# An antibody Fv against a sigma-70 region 4 protein

The target was an RNA polymerase sigma-70 region 4 domain-containing protein.

Target sequence: MGIKQELKDLKNLNNLIKVMESENMIEIVEDLTKRKNETIAKIYNLNDSELIEIMLLRHFDGLTWDEISSKTGFSKSKLMTLNKRAMDKLKS

Starting Fv, with each chain numbered sequentially: VH: EVQLVQSGAEVKKPGSSVKVSCKASGGTISDYDNSWVRQAPGQGLEWMGGIIPKYGIVNYAQKFQGRVTITADESTSTAYMELSSLRSEDTAVYYCARFPLFLYGKEYQFHSWGQGTLVTVSS VL: NFMLTQPHSVSESPGKTVTISCTRSSGGTGPMQDYWYQQRPGSAPTTVIYRDDKRPSGVPDRFSGSIDSSSNSASLTISGLKTEDEADYYCQSLDGSLQNYVFGGGTKLTVL

Folding the sequences together gives this model.
């Protein structure tokens, strides 16, 4: 599974974990949580707070680039540069 | 305003473990770095580690790696720090502190500190 | 990883101004974001400056913070010193690595 798909799945994965927890689906929750944590660990391994913050806001919190720009104060052109740098690093 | 209320002072023998709790009243712990900082008598502040429950991330300072375990219970808004294999030099006041999760932007959550928990390690 | 260096102690007379420095080592990356904590004897630390130069509600405006990017340092300035300002002061900085939170060694302020 490629990093683009892992990032795309991340928000939905978190929402699904919450639903399965409320239904006491213990083994499923453990598997989904492991997947979530593995993807988040890859984001933290970027070892760059600007990259980490925008990737979490974008892919975990599901914010649009306009919303991220408003929240962080980063320009949209800076966000696109940061996104490219993050994706290049994550692709190994 | 969020208040961080810690468990009471403890006296421990060398080789044992201690577990300190930190309850956040009036707020949640999920969206914050719930950190632990200690201060030995007459010494400065030393970060031990922290947990971000929202992301399932736990970070430990290298000095404490292998001896410290930090956990959280979101349902009770309580964070825990357990330090094992205690030695006399672990005698200190242990603080919980709630640090902001995100560093950039106009929004800022105030740093909150618990009242501190004295742990005394003696024979 | 990086270290923060503060003077061990400073002293000044009531009514005067003191500045406490906090210098980040070359190991730090990204913009310096700096916080200052005051700790009176027997008490938990309290925040007097956050995000470089901002004061929490209830902190007097005689407390101010600044960043000097060219020297990779932060400063806490306390004007109109009062005897109640006598305390230990700690800087804390965050940088782009997010590996560890780093505290300075602390500065003992004596008001004579």
């Amino acid at each position: 599974m490629g990093i683009k798909q892992e990032l795309k799945d991340l928000k939905n994965l978190n929402n699904l974990i919450k639903v399965m927890e409320s239904e006491n689906m213990i083994e499923i929750v453990e598997d989904l949580t492991k997947r979530k944590n593995e993807t988040i660990a890859k984001i933290y391994n970027l070892n760059d707070s600007e990259l980490i913050e925008i990737m979490l806001l974008r892919h975990f919190d599901g914010l649009t680039w306009d919303e991220i720009s408003s929240k962080t104060g980063f320009s949209k052109s800076k966000l696109m540069t940061l996104n490219k740098r993050a994706m290049d690093k994550l692709k190994s | 305003e969020v208040q961080l209320v810690q468990s009471g002072a403890e006296v421990k023998k060398p080789g044992s473990s201690v577990k300190v709790s930190c309850k956040a009243s009036g707020g949640t712990i999920s969206d914050y770095d719930n950190s632990w900082v200690r201060q030995a008598p007459g010494q400065g502040l030393e970060w031990m580690g922290g947990i971000i429950p929202k992301y399932g991330i736990v970070n430990y300072a290298q000095k404490f790696q292998g001896r410290v375990t930090i956990t959280a219970d979101e349902s009770t808004s309580t964070a825990y720090m357990e330090l094992s294999s205690l030695r006399s030099e672990d005698t200190a006041v242990y603080y919980c502190a709630r640090f902001p999760l995100f560093l950039y932007g106009k929004e800022y959550q105030f740093h909150s500190w618990g009242q501190g928990t004295l742990v005394t390690v003696s024979s | 990883n990086f270290m923060l260096t503060q003077p061990h102690s400073v002293s000044e007379s009531p009514g005067k101004t003191v500045t406490i420095s906090c210098t980040r080592s070359s190991g730090g990356t990204g913009p310096m974001q700096d916080y200052w904590y005051q700790q009176r004897p027997g008490s938990a630390p309290t925040t007097v400056i956050y995000r470089d130069d901002k004061r929490p509600s209830g902190v007097p405006d005689r407390f101010s913070g600044s960043i000097d990017s060219s020297s990779n340092s932060a400063s806490l300035t306390i004007s109109g010193l009062k005897t109640e300002d006598e305390a230990d002061y700690y800087c804390q900085s965050l940088d782009g690595s997010l590996q560890n939170y780093v505290f300075g060694g602390g500065t003992k302020l004596t008001v004579l």

All structures, and all verdicts on whether binding grew, weakened or held steady, came from computation rather than measurement.

## Heavy I to Q at position 52 and F to K at 102

With heavy Q52 and K102, the design was predicted to bind worse than the start. The glutamine gained a hydrogen bond to target Y44, but the lysine packed only against target E53, whereas phenylalanine had also covered L56 and L57. Losing that nonpolar contact may have outweighed the new bond.

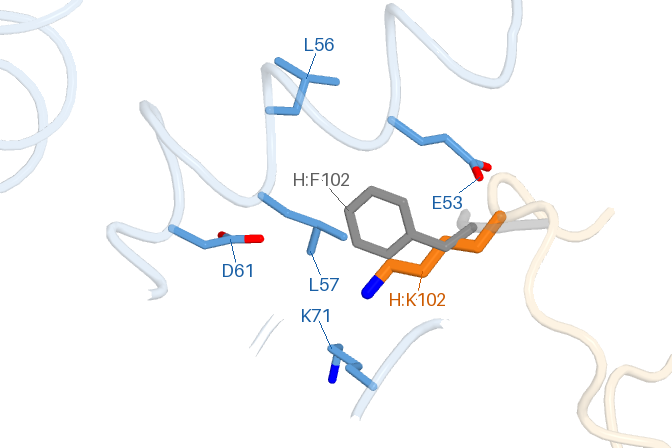
Heavy F to K at position 102 near target E53, L56 and L57, with the old side chain gray, the new one orange and target residues blue. In every panel, a dashed line is a polar contact in that particular model; the text goes by what most predictions agree on, which may be fewer bonds.

## Heavy F to Y at position 102 and G to Y at 105; light P to N at 31

The two tyrosines and the asparagine brought a predicted gain, and this became the working design. Heavy Y102 still lay against target E53 and L57 and added a hydrogen bond to D61, a natural partner for its hydroxyl. Where glycine had offered only a backbone bond to target T72, heavy Y105 rested on target L57 and K71 and bonded to E53 through its backbone. Light N31 merely grazed the target. No single substitution could be credited.

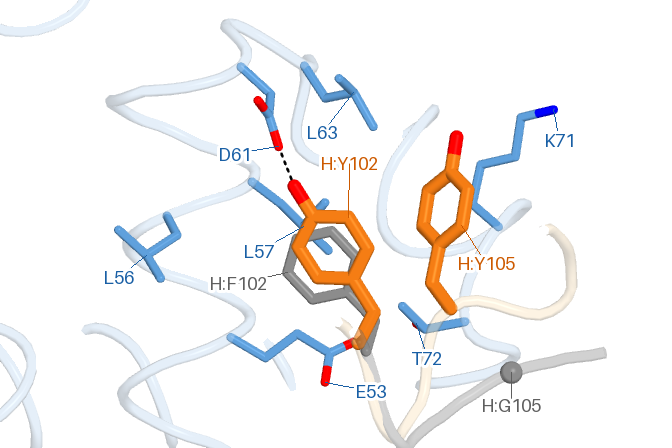
Heavy F to Y at position 102 and G to Y at 105, with target E53, L57, D61 and K71.

## Heavy Y to N at position 102 and Y to M at 105; light G to F at 96

These substitutions were computed to be strongly unfavorable. Neither heavy N102 nor M105 held a steady contact, and the pose shifted. Light F96 found new packing against target Y44, N47, S49 and I52, apparently too little to replace two tyrosines.

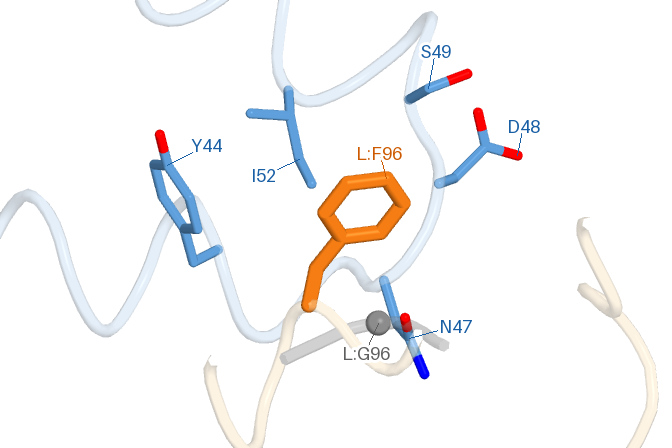
Light G to F at position 96 beside target Y44, N47, S49 and I52, with the old binder laid onto the new pose.

## Heavy K to Y at position 54, Y to F at 55 and Y to E at 105

A large predicted loss followed this combination. The complex could not be modelled with confidence, so no new contacts were available to explain it. Removing the lysine that paired with target D61 while adding a carboxylate near target E53 may have suited this acidic patch poorly.

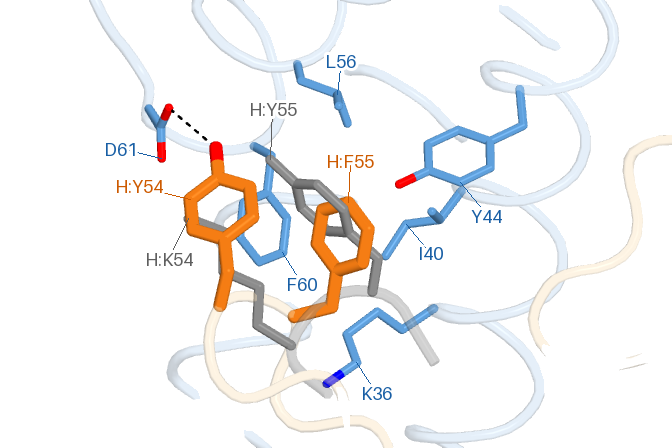
Heavy K to Y at position 54 and Y to F at 55, with target I40, F60 and D61.

## Heavy L to N at position 103 and Y to I at 104

With heavy N103 and I104, predicted binding was about the same, and the working design stood. Both positions kept their backbone hydrogen bonds to target E53. Isoleucine gave up tyrosine's bond to target S49 but still packed against E50, E53 and F74, suggesting that nonpolar bulk could serve without a hydroxyl.

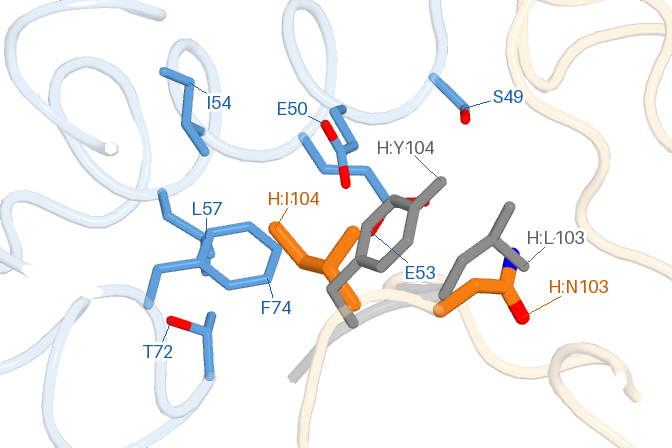
Heavy L to N at position 103 and Y to I at 104, with target S49, E50, E53 and F74.

## Heavy Y to W at position 105 and K to T at 106

This pair was computed to be roughly neutral and was not kept. Heavy W105 covered target L57 and K71 much as tyrosine had, and heavy T106 preserved the backbone-to-backbone bond with K71. One aromatic ring seemed able to stand in for another.

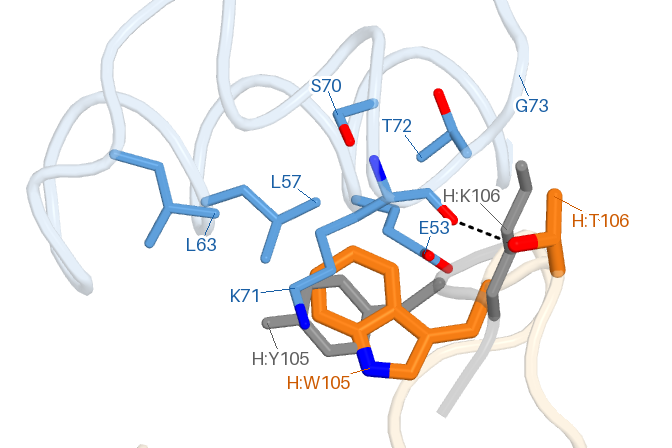
Heavy Y to W at position 105 and K to T at 106, with target L57, K71 and T72.

## Heavy Y to A at position 104; light G to A at 96

The two alanines were expected to hurt considerably. Heavy Y104 had spanned target S49, E50, E53 and F74, whereas alanine reached only T72 and lost the backbone bond to E53. Light position 96 remained peripheral, making the truncated tyrosine the likelier cause.

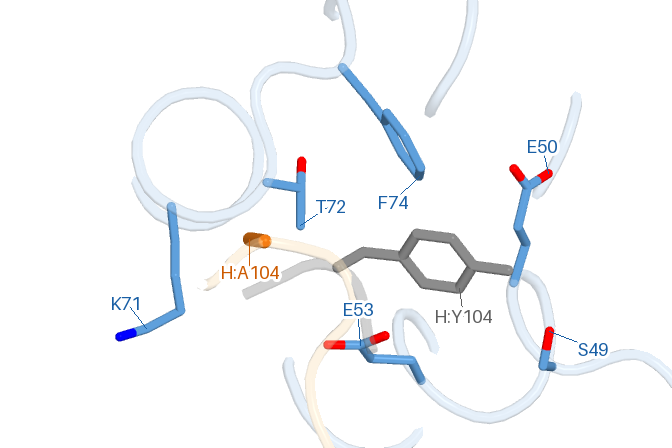
Heavy Y to A at position 104, with target S49, E53, T72 and F74.

## Heavy Y to K at position 104 and Y to Q at 105; light N to H at 31

This design was predicted to bind far worse. In a shifted pose, heavy K104 packed only against target T72, and heavy Q105 had no stable partner. Light H31 gained backbone hydrogen bonds with target D48 and S49, but flexible polar side chains were probably poor replacements for the two broad rings.

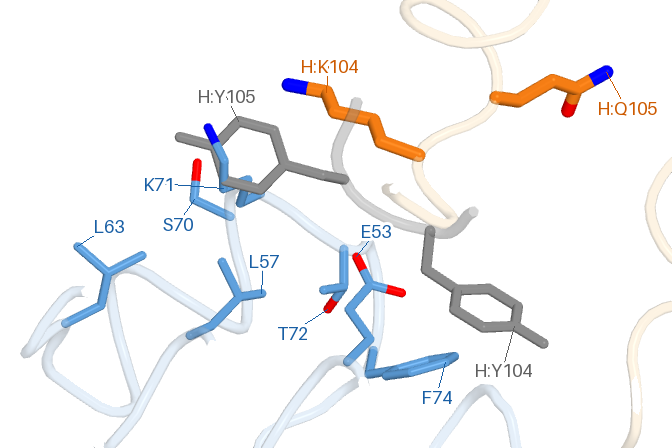
Heavy Y to K at position 104 and Y to Q at 105, with target E53, L57, K71 and T72.

## Heavy Y to F at position 55; light L to G at 98

Together, heavy F55 and light G98 were computed to be favorable, and both entered the working design. Phenylalanine retained all of tyrosine's packing against target I40, Y44, L56 and F60, a largely hydrophobic surface. The leucine had made no steady contact, and its removal may have let light Q99 form its new hydrogen bond to the backbone of target Y44. Heavy Y102 also packed more extensively, although heavy K54 lost its salt bridge to target D61.

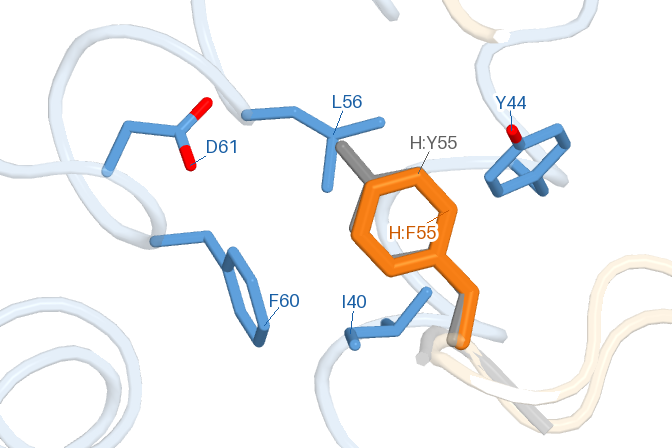
Heavy Y to F at position 55, with target I40, Y44, L56 and F60.

## Heavy K to V at position 54 and Y to Q at 102

The valine and glutamine produced a large predicted loss. Heavy Q102 abandoned target E53, L56, L57 and D61, while heavy V54 no longer reached target F60. The pose moved, and heavy F55 left target L56 and F60, suggesting that one or both replaced residues had helped seat their neighbors.

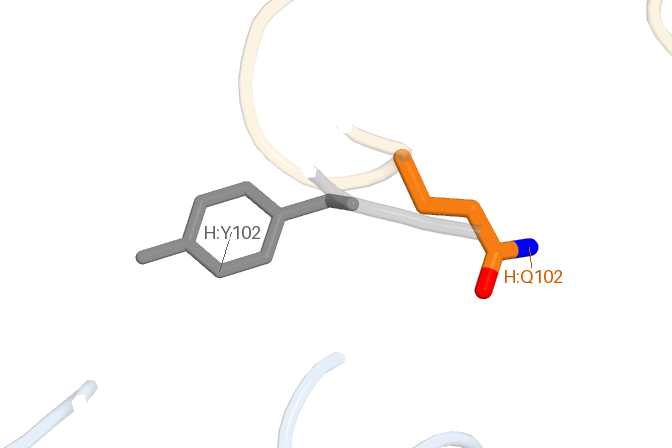
Heavy Y to Q at position 102, with the old binder laid onto the new pose and no target residue near enough to draw.

## Heavy Y to F at position 102; light G to V at 98

These two substitutions were expected to hurt. Heavy F102 still covered target E53, L56 and L57 but could not hydrogen-bond to D61. With valine beside it, light Q99 lost its bonds to target Y44 and N47. Either change could have been responsible.

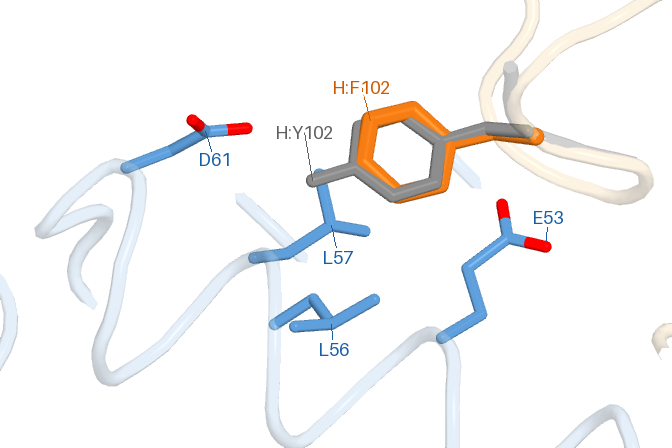
Heavy Y to F at position 102, with target E53, L56, L57 and D61.

## Heavy I to S at position 57 and L to N at 103

Carrying heavy S57 and N103, the design was predicted to bind worse. The small, polar serine lost isoleucine's packing against target I40 and Y44, and the Fv adopted a different pose. Asparagine kept the backbone bond to target E53 and had appeared in a neutral design earlier, so serine was the more plausible cause.

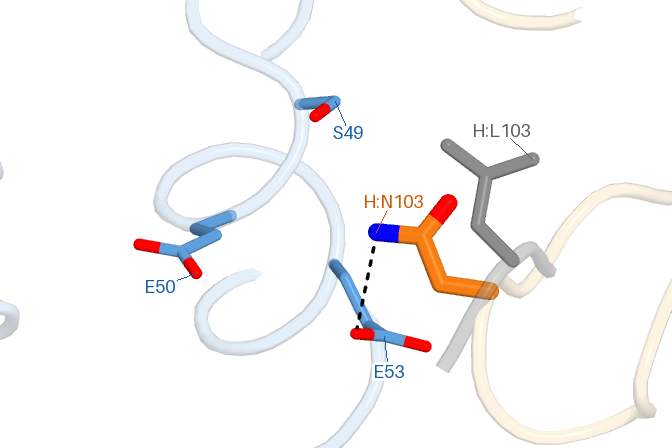
Heavy L to N at position 103, with target S49, E50 and E53.

## Heavy I to L at position 57, Y to F at 102 and Y to L at 105

This trio was computed to be unfavorable. Heavy L57 kept target Y44 but lost I40, and heavy F102 lacked the bond to target D61. Heavy L105 still met target L57 and K71, without the backbone bond to E53. Hydrophobic character alone seemed insufficient to preserve the fit.

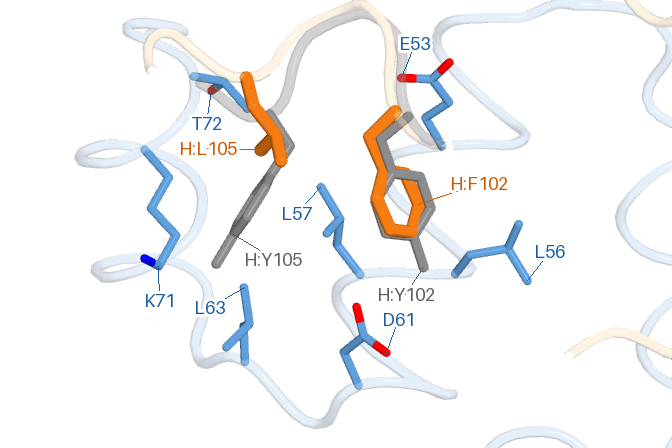
Heavy Y to F at position 102 and Y to L at 105, with target E53, L57, D61 and K71.

## Heavy F to L at position 55; light M to N at 32

Heavy L55 and light N32 were expected to help, and the pair joined the working design. Leucine covered the same four target residues as phenylalanine and, like neighboring heavy G56, gained a backbone bond to target K36. Light N32 only brushed target S49 and E50, where methionine had made no steady contact. As the pose shifted, light N31 bonded to the backbone of target N47 and heavy K54 regained its salt bridge, while heavy I57 left target Y44. The benefit may have come from this overall reseating.

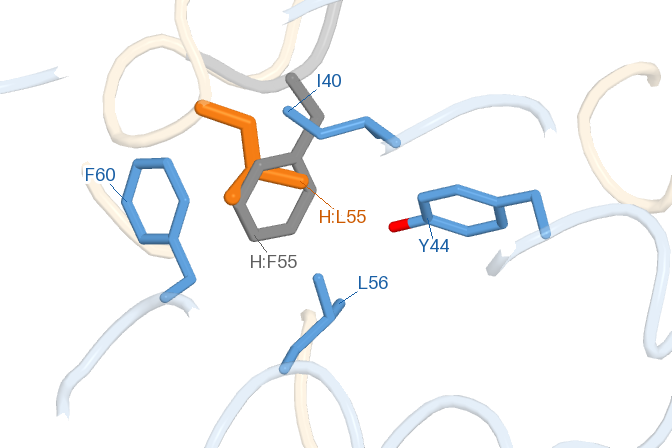
Heavy F to L at position 55, with target I40, Y44, L56 and F60.

## Heavy Y to F at position 102; light Q to L at 99

The predicted loss from this pair was large. Light L99 lay against target Y44 just as glutamine had, but heavy F102 lost both the bond to target D61 and the packing against L57. That contrast pointed toward the missing hydroxyl, although backbone bonds from heavy G56 and light N31 also disappeared.

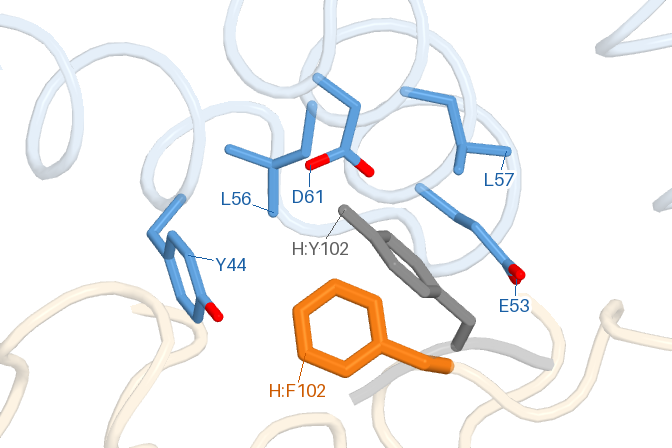
Heavy Y to F at position 102, with target Y44, E53, L56, L57 and D61.

## Heavy Y to F at position 102 and L to P at 103; light Q to D at 33

Binding was predicted to be far worse with these substitutions. Heavy F102 again lost target D61 and L57. Proline, which has no backbone NH, gave up leucine's hydrogen bond to target E53 along with its packing. Light D33 lost glutamine's bond to target N47, so all three sites may have contributed.

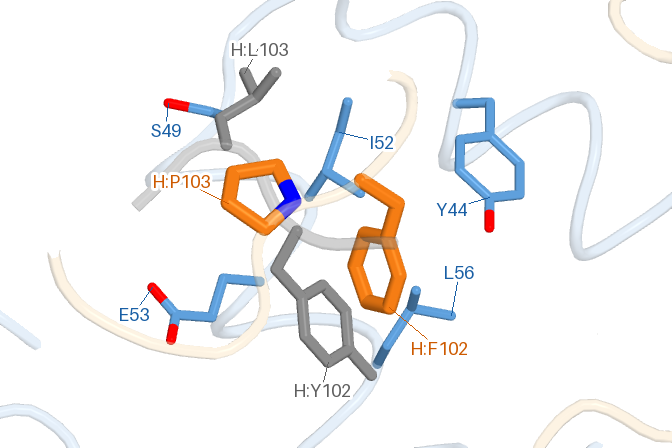
Heavy Y to F at position 102 and L to P at 103 near target Y44, E53 and L56, with the old binder laid onto the new pose.

## Heavy I to Y at position 52 and G to D at 56

The tyrosine and aspartate were computed to be highly unfavorable. Despite its size, heavy Y52 only skimmed target Y44, as isoleucine had. Heavy positions 55 and 56 both lost their backbone bonds to target K36, perhaps because the loop needed glycine's conformational freedom.

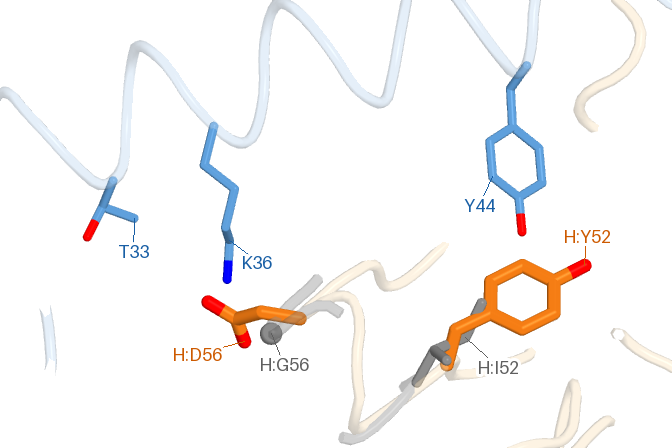
Heavy I to Y at position 52 and G to D at 56, with target T33, K36 and Y44.

## Heavy L to F at position 55, I to L at 57 and Y to F at 102

This set was expected to hurt greatly. Heavy F55 reproduced leucine's contacts, but heavy L57 made only glancing contact with target I40, and heavy F102 lost the bond to target D61. Backbone bonds from heavy G56 and light G96 also vanished. The costs of several conservative substitutions apparently accumulated.

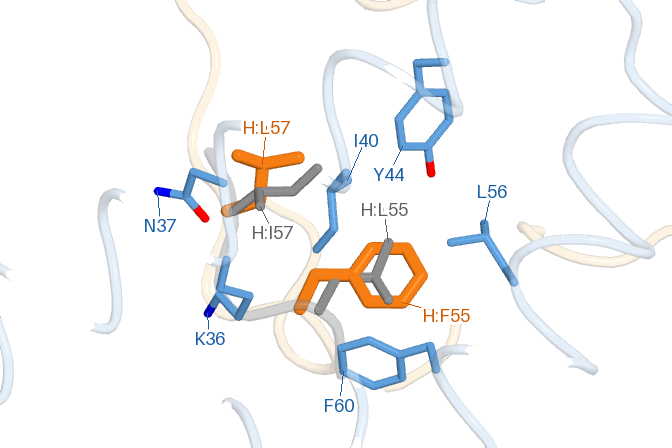
Heavy L to F at position 55 and I to L at 57, with target K36, I40, Y44 and F60.

## The final design and what the predictions favored

The best design was the one that introduced heavy L55 and light N32, on top of heavy Y102 and Y105 and light N31 and G98. It was predicted to bind far better than the start, with a confidently modelled interface.

Final sequence: VH: EVQLVQSGAEVKKPGSSVKVSCKASGGTISDYDNSWVRQAPGQGLEWMGGIIPKLGIVNYAQKFQGRVTITADESTSTAYMELSSLRSEDTAVYYCARFPLYLYYKEYQFHSWGQGTLVTVSS VL: NFMLTQPHSVSESPGKTVTISCTRSSGGTGNNQDYWYQQRPGSAPTTVIYRDDKRPSGVPDRFSGSIDSSSNSASLTISGLKTEDEADYYCQSLDGSGQNYVFGGGTKLTVL

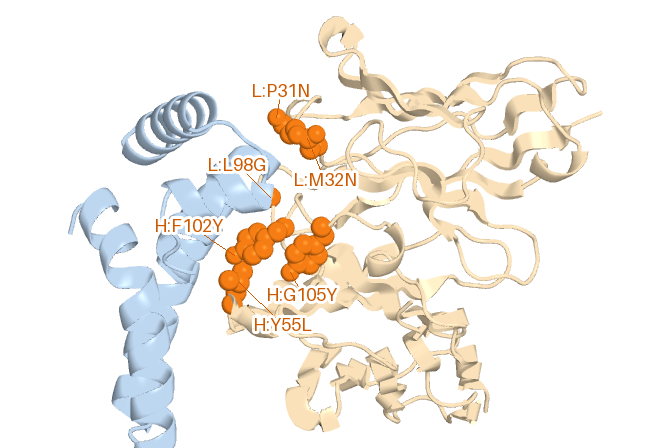
The whole final complex, with the target pale blue, the binder pale orange and side chains differing from the start as orange spheres.

Because substitutions always came in groups, preferences at single positions remained inferences. The predictions most consistently favored tyrosine at heavy 102, with its ring against target E53, L56 and L57 and its hydroxyl at D61. Every design that replaced it, even with phenylalanine, was a predicted loss.

They also favored backbone bonds from heavy 103 and 104 to target E53, a bulky tyrosine or isoleucine at heavy 104, and an aromatic at heavy 105. The last two preferences came from earlier poses. In the final one, heavy Y104 had taken over the packing against target L57 and K71.

On the target's I40, Y44, L56 and F60 surface, the favored arrangement was leucine at heavy 55 and isoleucine at heavy 57, with heavy G56 bonding to target K36 and heavy K54 near target D61. Light N31 and Q33 supplied polar amides around target N47, and the favored designs kept glycine at light 96 and adopted it at light 98.

The predictions argued against small or flexible polar replacements for the heavy tyrosines at 102, 104 and 105, and against proline at heavy 103, aspartate at heavy 56, and serine or leucine at heavy 57.